The starting design, an antibody Fv, met the XisI protein from Saprospirales mainly through its three VH loops, with VL contributing alongside. Every pose and outcome here reflects a structure prediction, not an experiment.

Target: MDTLKKYQDAVVDLMEHYAATPFSNSPTVEKQVIADRERNRFQVIGFGWENEDKLVHSTFLHFEIKNGKVWVQQNWTEIPVATELMNRGVAKTDIVLGFVPEYARQDTEYAVA

Starting design: VH: QVQLQESGPGLVKPSETLSLTCTVSGFSISQYRDHWVRQAPGKGLEWLGVIFIGGITSYNTPFTSRLTISVDTSKNQFSLKLSSVTAADTAVYYCARRNSLGRHHWGQGTLVTVSS VL: EIVLTQSPDFQSVTPKEKVTITCRASQSISRYLHWYQQKPDQSPKLLIKHASTLASGIPSRFSGSGSGTDFTLTINSLEAEDAATYYCQQTYQYPLTFGQGTKLEIK

Predicted structure:
Amino acid sequence: MDTLKKYQDAVVDLMEHYAATPFSNSPTVEKQVIADRERNRFQVIGFGWENEDKLVHSTFLHFEIKNGKVWVQQNWTEIPVATELMNRGVAKTDIVLGFVPEYARQDTEYAVA
Amino acid sequence: QVQLQESGPGLVKPSETLSLTCTVSGFSISQYRDHWVRQAPGKGLEWLGVIFIGGITSYNTPFTSRLTISVDTSKNQFSLKLSSVTAADTAVYYCARRNSLGRHHWGQGTLVTVSS
Amino acid sequence: EIVLTQSPDFQSVTPKEKVTITCRASQSISRYLHWYQQKPDQSPKLLIKHASTLASGIPSRFSGSGSGTDFTLTINSLEAEDAATYYCQQTYQYPLTFGQGTKLEIK
């Protein structure tokens, strides 16, 4: 319970930190934090018209919490998200790089599952 | 090992469009961002822009009206077009890929000279 | 735009000596600062990422430190092969920017 809340808070804090800085060349594209603490699904999406012909609707960060571990499902940012999660109190052994295929996760410094 | 190689004309006339392609080979994880960087002779490195998966771009401010970066995933290529070039655009152009594991891969660079 | 100012622009150094290069950012960039080495006619090579993390395959004589606005690259025992130009780069916000470079030569 305390660990789950701690990890949810770490993920949300990181996402809010990222979203606080607007896109530098696309100020009309909003960074939207979507946090479902009940289902443990967390995203930052970029949404908005970059110009009259281009709608941006993309996920930039995607985290999930499963079985007490934080899964990094997507990182389309310059942020070293695993390091930032550890700085926010997530144990290294509780981080899974979900964007890495399962067969390759043992070659990371993080958990396999 | 991921390898990047720039290709395109080495000589471009003033007012024309500089066009380069970066071809990526080797094994690469699926989450990455692709960059263009240039270096005028005897000068420092200048970041031009980036393209993300899905086609989102960010360009350095002086180039926003002249620069287009695009990707062709079927050919494992990404491209640069810089319109209305002048002699000030003469430089070595590098392509680079940075992946979500923090690994950086650079091409060898290609010199593009803008001359009449 | 975040301006990175390196110091010195140029340094002539003796092998085995300690070399220190600084990078100052025009605003806080946390630890999102990277160091590159570039030898003549070569592409840049990543040395240090996120201020202090040594990139894969880089000798331990290289180290980085700093946070906020002031960053340092240190070469603890210079080798002849370390003659190159060194650049800092910030990735805190777009546009990404490089410092102007520091050229090291061997005496």

Numbering runs sequentially along each chain. VH CDR-H1 and CDR-H3 lay against target Phe99, while CDR-H2 covered target Val56, Phe60 and Trp76. VH Arg33 and Arg98 formed salt bridges with target Glu78, and VL reached target Pro80 and Glu84.

The first variant had valine in place of VH Leu101, which touched target Phe99. It was predicted to be neutral and was not kept. Valine met the same ring, suggesting that either aliphatic side chain sufficed.

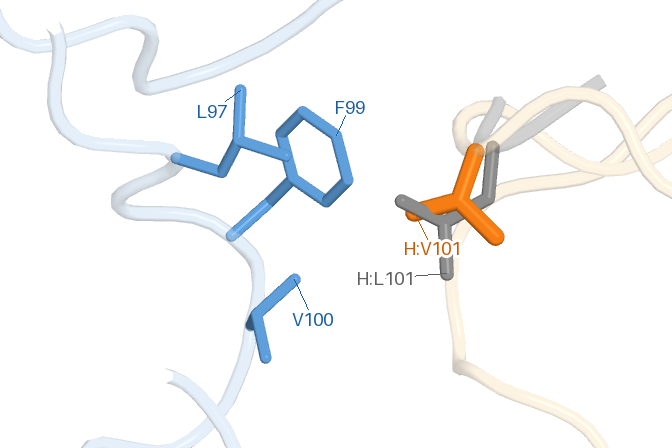
Valine (orange) in place of VH Leu101 (gray), with target Leu97, Phe99 and Val100 (blue). Here and below, any dashes link polar atoms that lie close in one sampled model; the text follows the consensus of the predictions, so the two can differ.

Next came asparagine in place of VH Ile53, glycine in place of VH Ser58 and tyrosine in place of VL Pro95. The isoleucine touched target Trp76, the serine hydrogen-bonded to target Asn25, and the proline had no consistent contact. The variant underperformed in silico. It could not be placed reliably, leaving the cause unresolved.

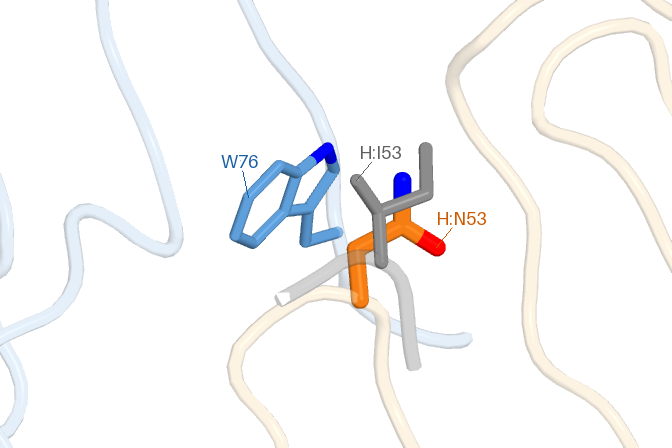
Asparagine in place of VH Ile53, with target Trp76.

Tyrosine was tried in place of VH Gln31, which hydrogen-bonded to the backbone of target Gln73 and Asn75 and touched target Gln74, Trp76 and Phe99. This was predicted to be deleterious. No dependable pose emerged, but a bulky ring probably could not reproduce the amide's bonds.

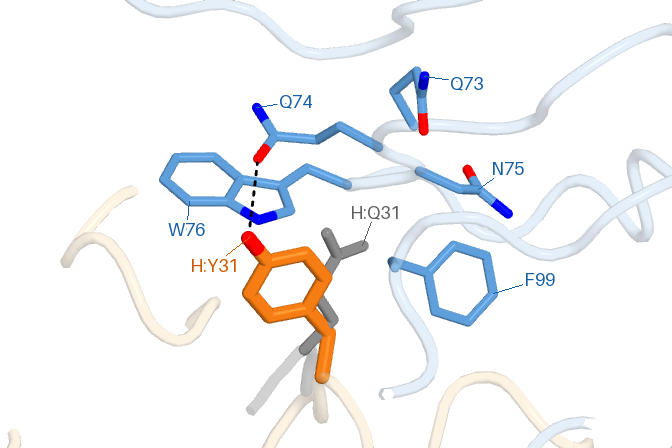
Tyrosine in place of VH Gln31, with target Gln73 to Trp76 and Phe99.

Glutamine in place of VH Ser58, the partner of target Asn25, outperformed the start in silico and became the best design so far. It rested against target Phe23, so its longer reach may have repaid the lost hydrogen bond.

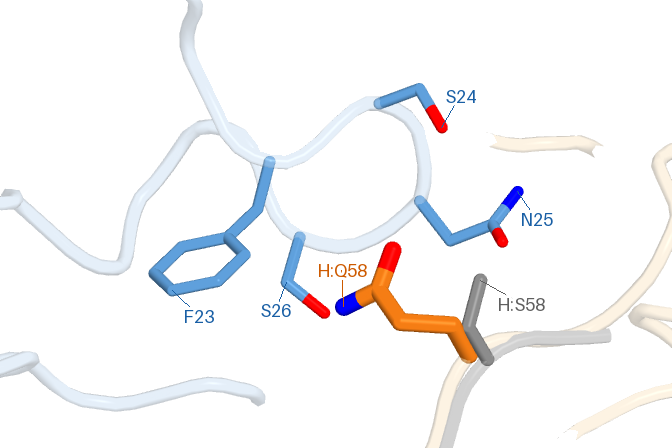
Glutamine in place of VH Ser58, with target Phe23 to Ser26.

Lysine went in place of VL Thr91, which lay against target Glu78. The replacement was predicted to be deleterious. The pose was uncertain; despite its complementary charge, lysine may have been too long for the space.

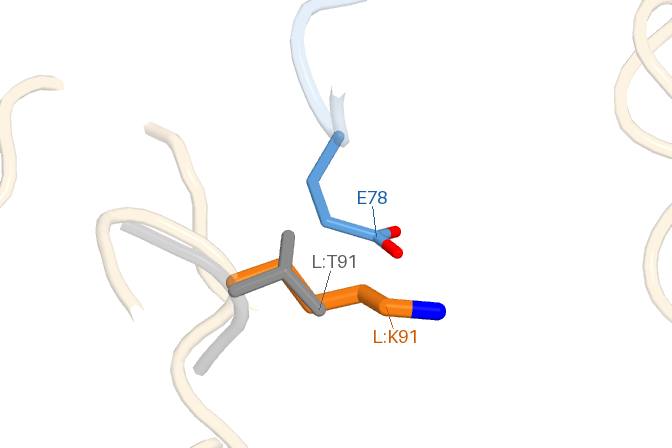
Lysine in place of VL Thr91, with target Glu78.

Aspartate in place of VH Gln58 was paired with alanine in place of VH Ser100. The glutamine touched target Phe23; the serine touched target Phe99 and bonded to the target's Asn75 backbone. The pair was predicted to be beneficial and was kept. Aspartate hydrogen-bonded to target Ser24 and met Asn25, while alanine stayed on target Phe99. A better fit to that Ser24 loop may have helped, though neither replacement was tested alone.

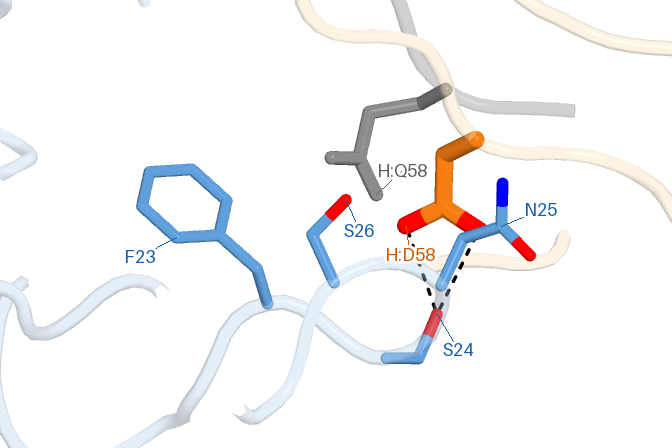
Aspartate in place of VH Gln58, with target Phe23 to Ser26.

Another variant put tyrosine in place of VH Gly54, valine in place of VL Tyr32 and arginine in place of VL Tyr94. The glycine grazed target Ser58 and Trp76, VL Tyr32 touched target Pro80 and bonded to Glu84, and VL Tyr94 bonded to target Glu78. It underperformed badly in silico. Without a credible pose, crowding and lost tyrosine contacts both remained possible causes.

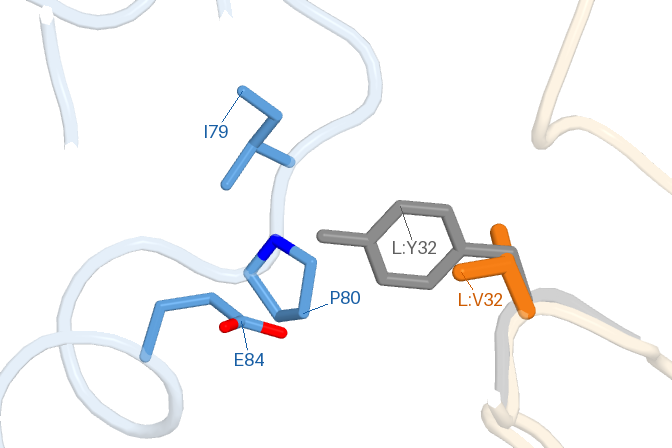
Valine in place of VL Tyr32, laid onto the earlier design's pose, with target Ile79, Pro80 and Glu84.

Threonine was put in place of VH Arg33, which touched target Trp76, bonded to the target's Thr77 backbone and formed a salt bridge with Glu78. This outperformed the best design so far in silico and was carried forward. Threonine and VH His35 now hydrogen-bonded to target Glu78, while VL Tyr94 lost its bond there. With VH Arg98 already pairing with that charge, a second arginine may have been needless bulk.

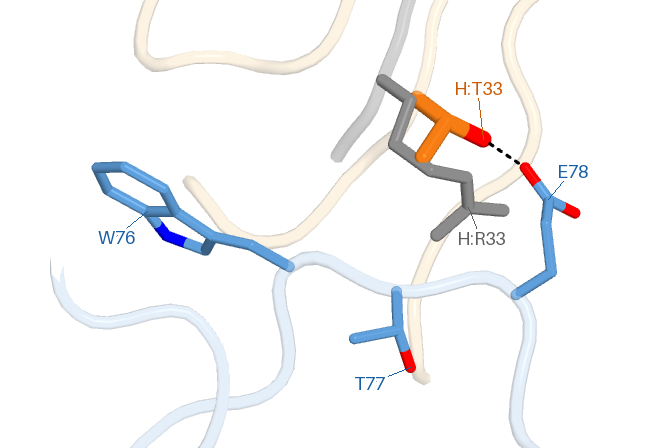
Threonine in place of VH Arg33, with target Trp76, Thr77 and Glu78.

Tyrosine followed in place of VL Arg31, which had no consistent target contact. Predicted to be beneficial, it too was kept. The ring lay against target Pro80, Thr83 and Glu84 and hydrogen-bonded to that glutamate, probably helping by extending the interface along the helix.

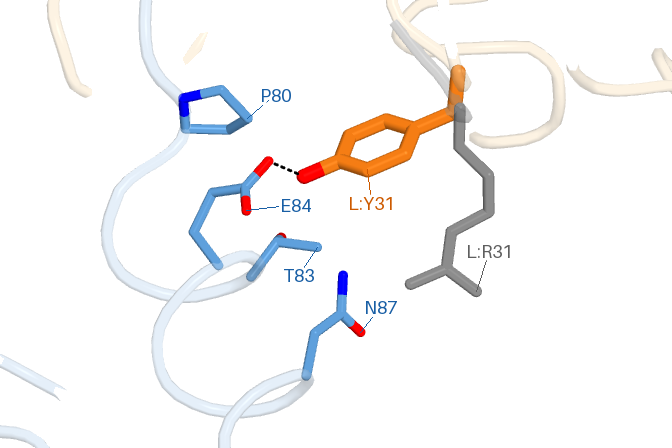
Tyrosine in place of VL Arg31, with target Pro80, Thr83, Glu84 and Asn87.

VH then took proline in place of Ile53, aspartate in place of Gly54 and phenylalanine in place of Ile56. On the target, the first had touched Trp76, the second had skimmed Lys54, Ser58 and Trp76, and the third had covered Phe23, Val29, Val56 and Phe60. The set was predicted to be beneficial and became the best design so far. Proline and aspartate both met target Trp76, and aspartate hydrogen-bonded to target Ser58, although VH Thr33 and His35 lost their bonds to target Glu78. Phenylalanine covered the same hydrophobic patch, perhaps more fully, but the credit could not be divided.

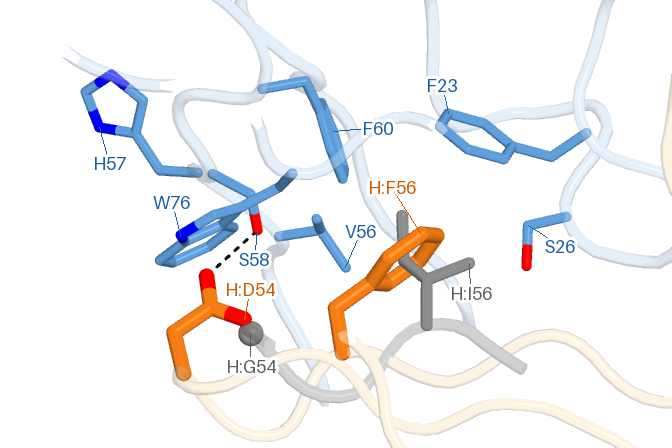
Phenylalanine and aspartate in place of VH Ile56 and Gly54, with target Phe23, Val56, Ser58, Phe60 and Trp76.

The next VH variant had phenylalanine in place of Pro53, methionine in place of Asp54 and aspartate in place of Ala100. The first two positions touched target Trp76, the second also bonding to target Ser58, and the alanine met target Asn75 and Phe99. It was predicted to be strongly deleterious. Contact with both target rings persisted, but the serine bond vanished and VH Ile29 left target Phe99. That lost bond and a charge beside a hydrophobic ring were plausible costs.

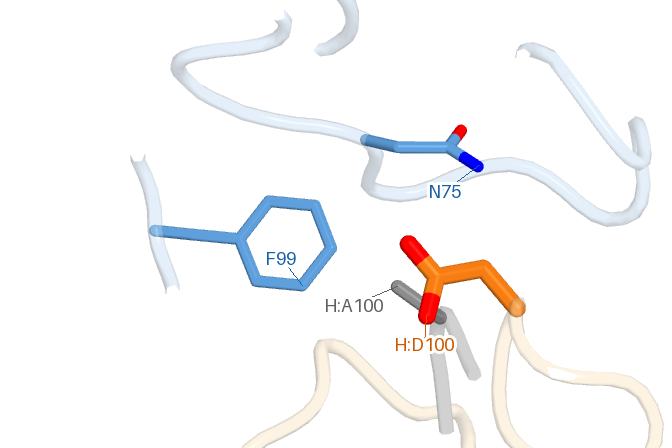
Aspartate in place of VH Ala100, with target Asn75 and Phe99.

Isoleucine in place of VH Phe56 was combined with alanine in place of VH Arg98 and glycine in place of VL Thr91. The phenylalanine covered the hydrophobic patch, and the other two engaged target Glu78. In silico, the variant underperformed by a wide margin. Isoleucine reached only target Val56, and neither small residue held a contact. New hydrogen bonds to target Glu78 apparently could not offset the thinner packing and missing salt bridge.

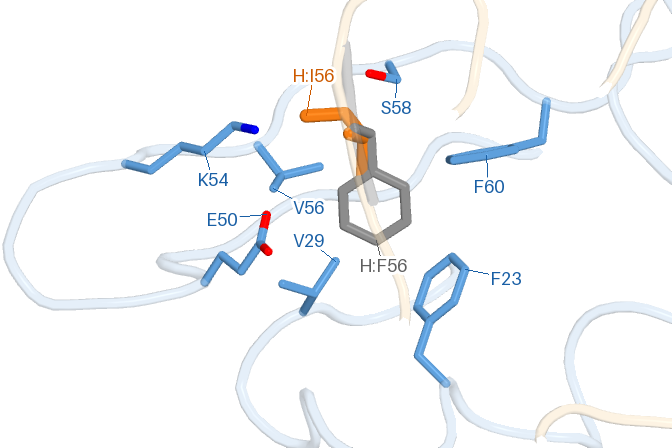
Isoleucine in place of VH Phe56, with target Phe23, Val29, Val56 and Phe60.

Tyrosines went in place of VH Gln31 and Thr33, with serine in place of VL Tyr94. The glutamine bonded to target Gln74 and Asn75, the threonine brushed target Trp76 and Glu78, and the tyrosine touched target Phe23. The combination was predicted to be highly deleterious. VH Tyr33 met target Trp76 and bonded to the Thr77 backbone, but VH Tyr31 kept only target Phe99, and the serine scarcely reached target Ser24. Losing the glutamine's bonds probably contributed, consistent with the earlier single replacement.

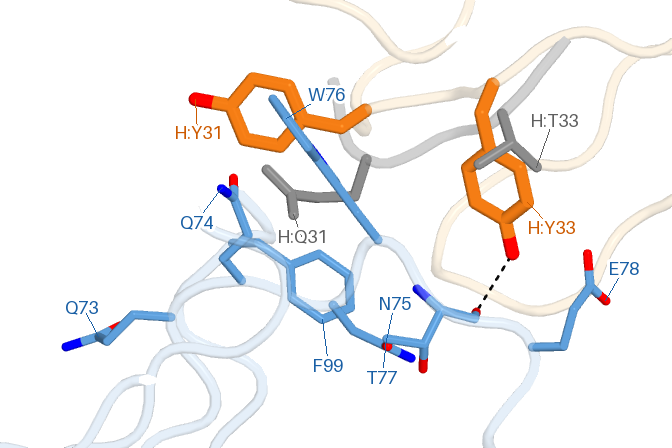
Tyrosines in place of VH Gln31 and Thr33, with target Gln73 to Glu78 and Phe99.

Serine in place of VH Asp54 came with leucines in place of VH Phe56 and VL Tyr92. The old residues engaged target Ser58 and Trp76, the hydrophobic patch, and target Thr21, respectively. This underperformed the best design so far in silico. Serine kept only target Trp76, the VH leucine met target Glu50 but lost Val29 and Val56, and the VL leucine held no contact. The smaller side chains probably covered these surfaces less well.

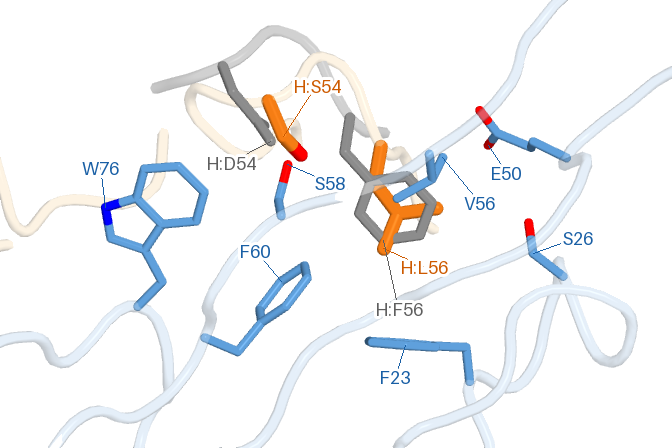
Leucine and serine in place of VH Phe56 and Asp54, with target Phe23, Glu50, Ser58, Phe60 and Trp76.

VH also received leucine in place of Pro53, glutamate in place of Gly55 and proline in place of Phe56. These had, in turn, touched target Trp76, grazed target Lys54 and covered the hydrophobic patch. A large deleterious effect was predicted. Leucine stayed on target Trp76, and glutamate gained a backbone bond to target Lys54, but proline reached only target Val56 and Phe60. VH Asp58 also lost contacts with target Phe23 and Ser24, suggesting a poorer fit along the loop.

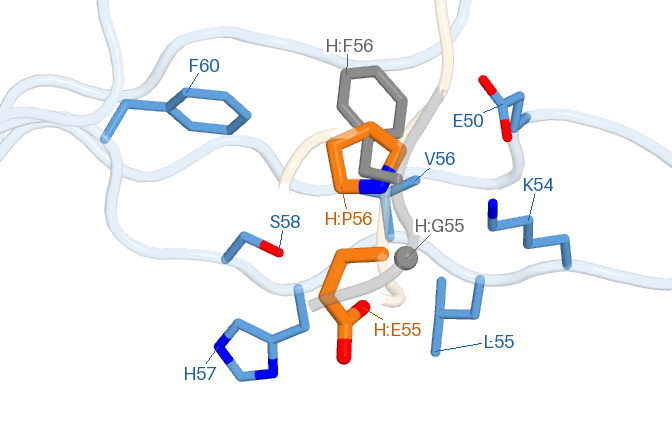
Proline and glutamate in place of VH Phe56 and Gly55, with target Lys54, Val56, Ser58 and Phe60.

Arginine was tried in place of VH Tyr59, whose backbone bonded to target Ser24 and Asn25, together with phenylalanine in place of VL Tyr92, which touched target Thr21. The pair was predicted to be neutral and was set aside. These contacts all survived, presumably because they depended on backbone at one position and an aromatic ring at the other.

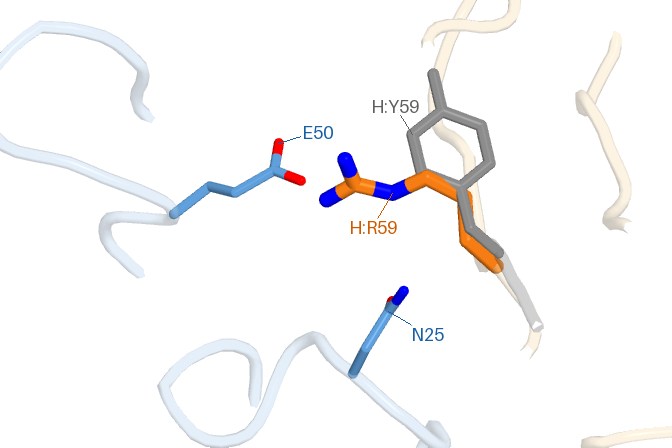
Arginine in place of VH Tyr59, with target Asn25 and Glu50.

The best design overall carried VH Thr33, Pro53, Asp54, Phe56, Asp58 and Ala100, plus VL Tyr31. It far outperformed the start in silico, with a confidently predicted interface.

Final design: VH: QVQLQESGPGLVKPSETLSLTCTVSGFSISQYTDHWVRQAPGKGLEWLGVIFPDGFTDYNTPFTSRLTISVDTSKNQFSLKLSSVTAADTAVYYCARRNALGRHHWGQGTLVTVSS VL: EIVLTQSPDFQSVTPKEKVTITCRASQSISYYLHWYQQKPDQSPKLLIKHASTLASGIPSRFSGSGSGTDFTLTINSLEAEDAATYYCQQTYQYPLTFGQGTKLEIK

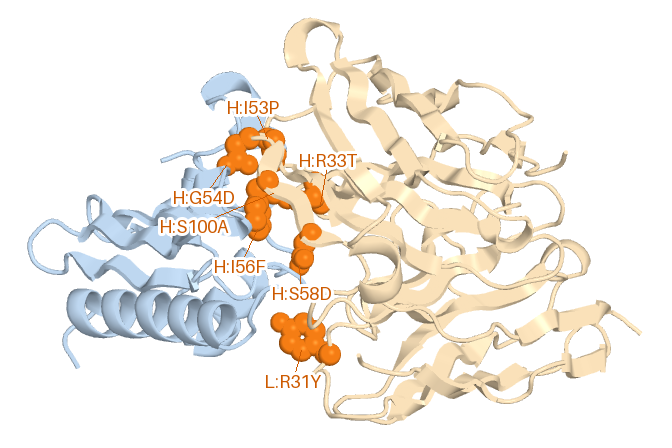
The final complex, with the target pale blue, the binder pale orange and side chains that differ from the start as orange spheres.

The predictions favored an aromatic ring at VH 56 over target Phe23, Val29, Val56 and Phe60, flanked by aspartates at VH 54 and 58 bonding to target Ser58 and Ser24, though that evidence came from combined replacements. They also favored glutamine at VH 31 for target Gln74 and Asn75, nonpolar side chains at VH 52 and 53 against target Trp76, and aliphatic ones at VH 29, 100 and 101 around target Phe99. Target Glu78 appeared best served by VH Arg98 with compact threonines at VH 33 and VL 91, and target Pro80 and Glu84 by tyrosines at VL 31 and 32. The predictions argued against tyrosine at VH 31 and lysine at VL 91 and, less directly, against shrinking VH Phe56, removing VH Arg98 or placing a charge beside target Phe99.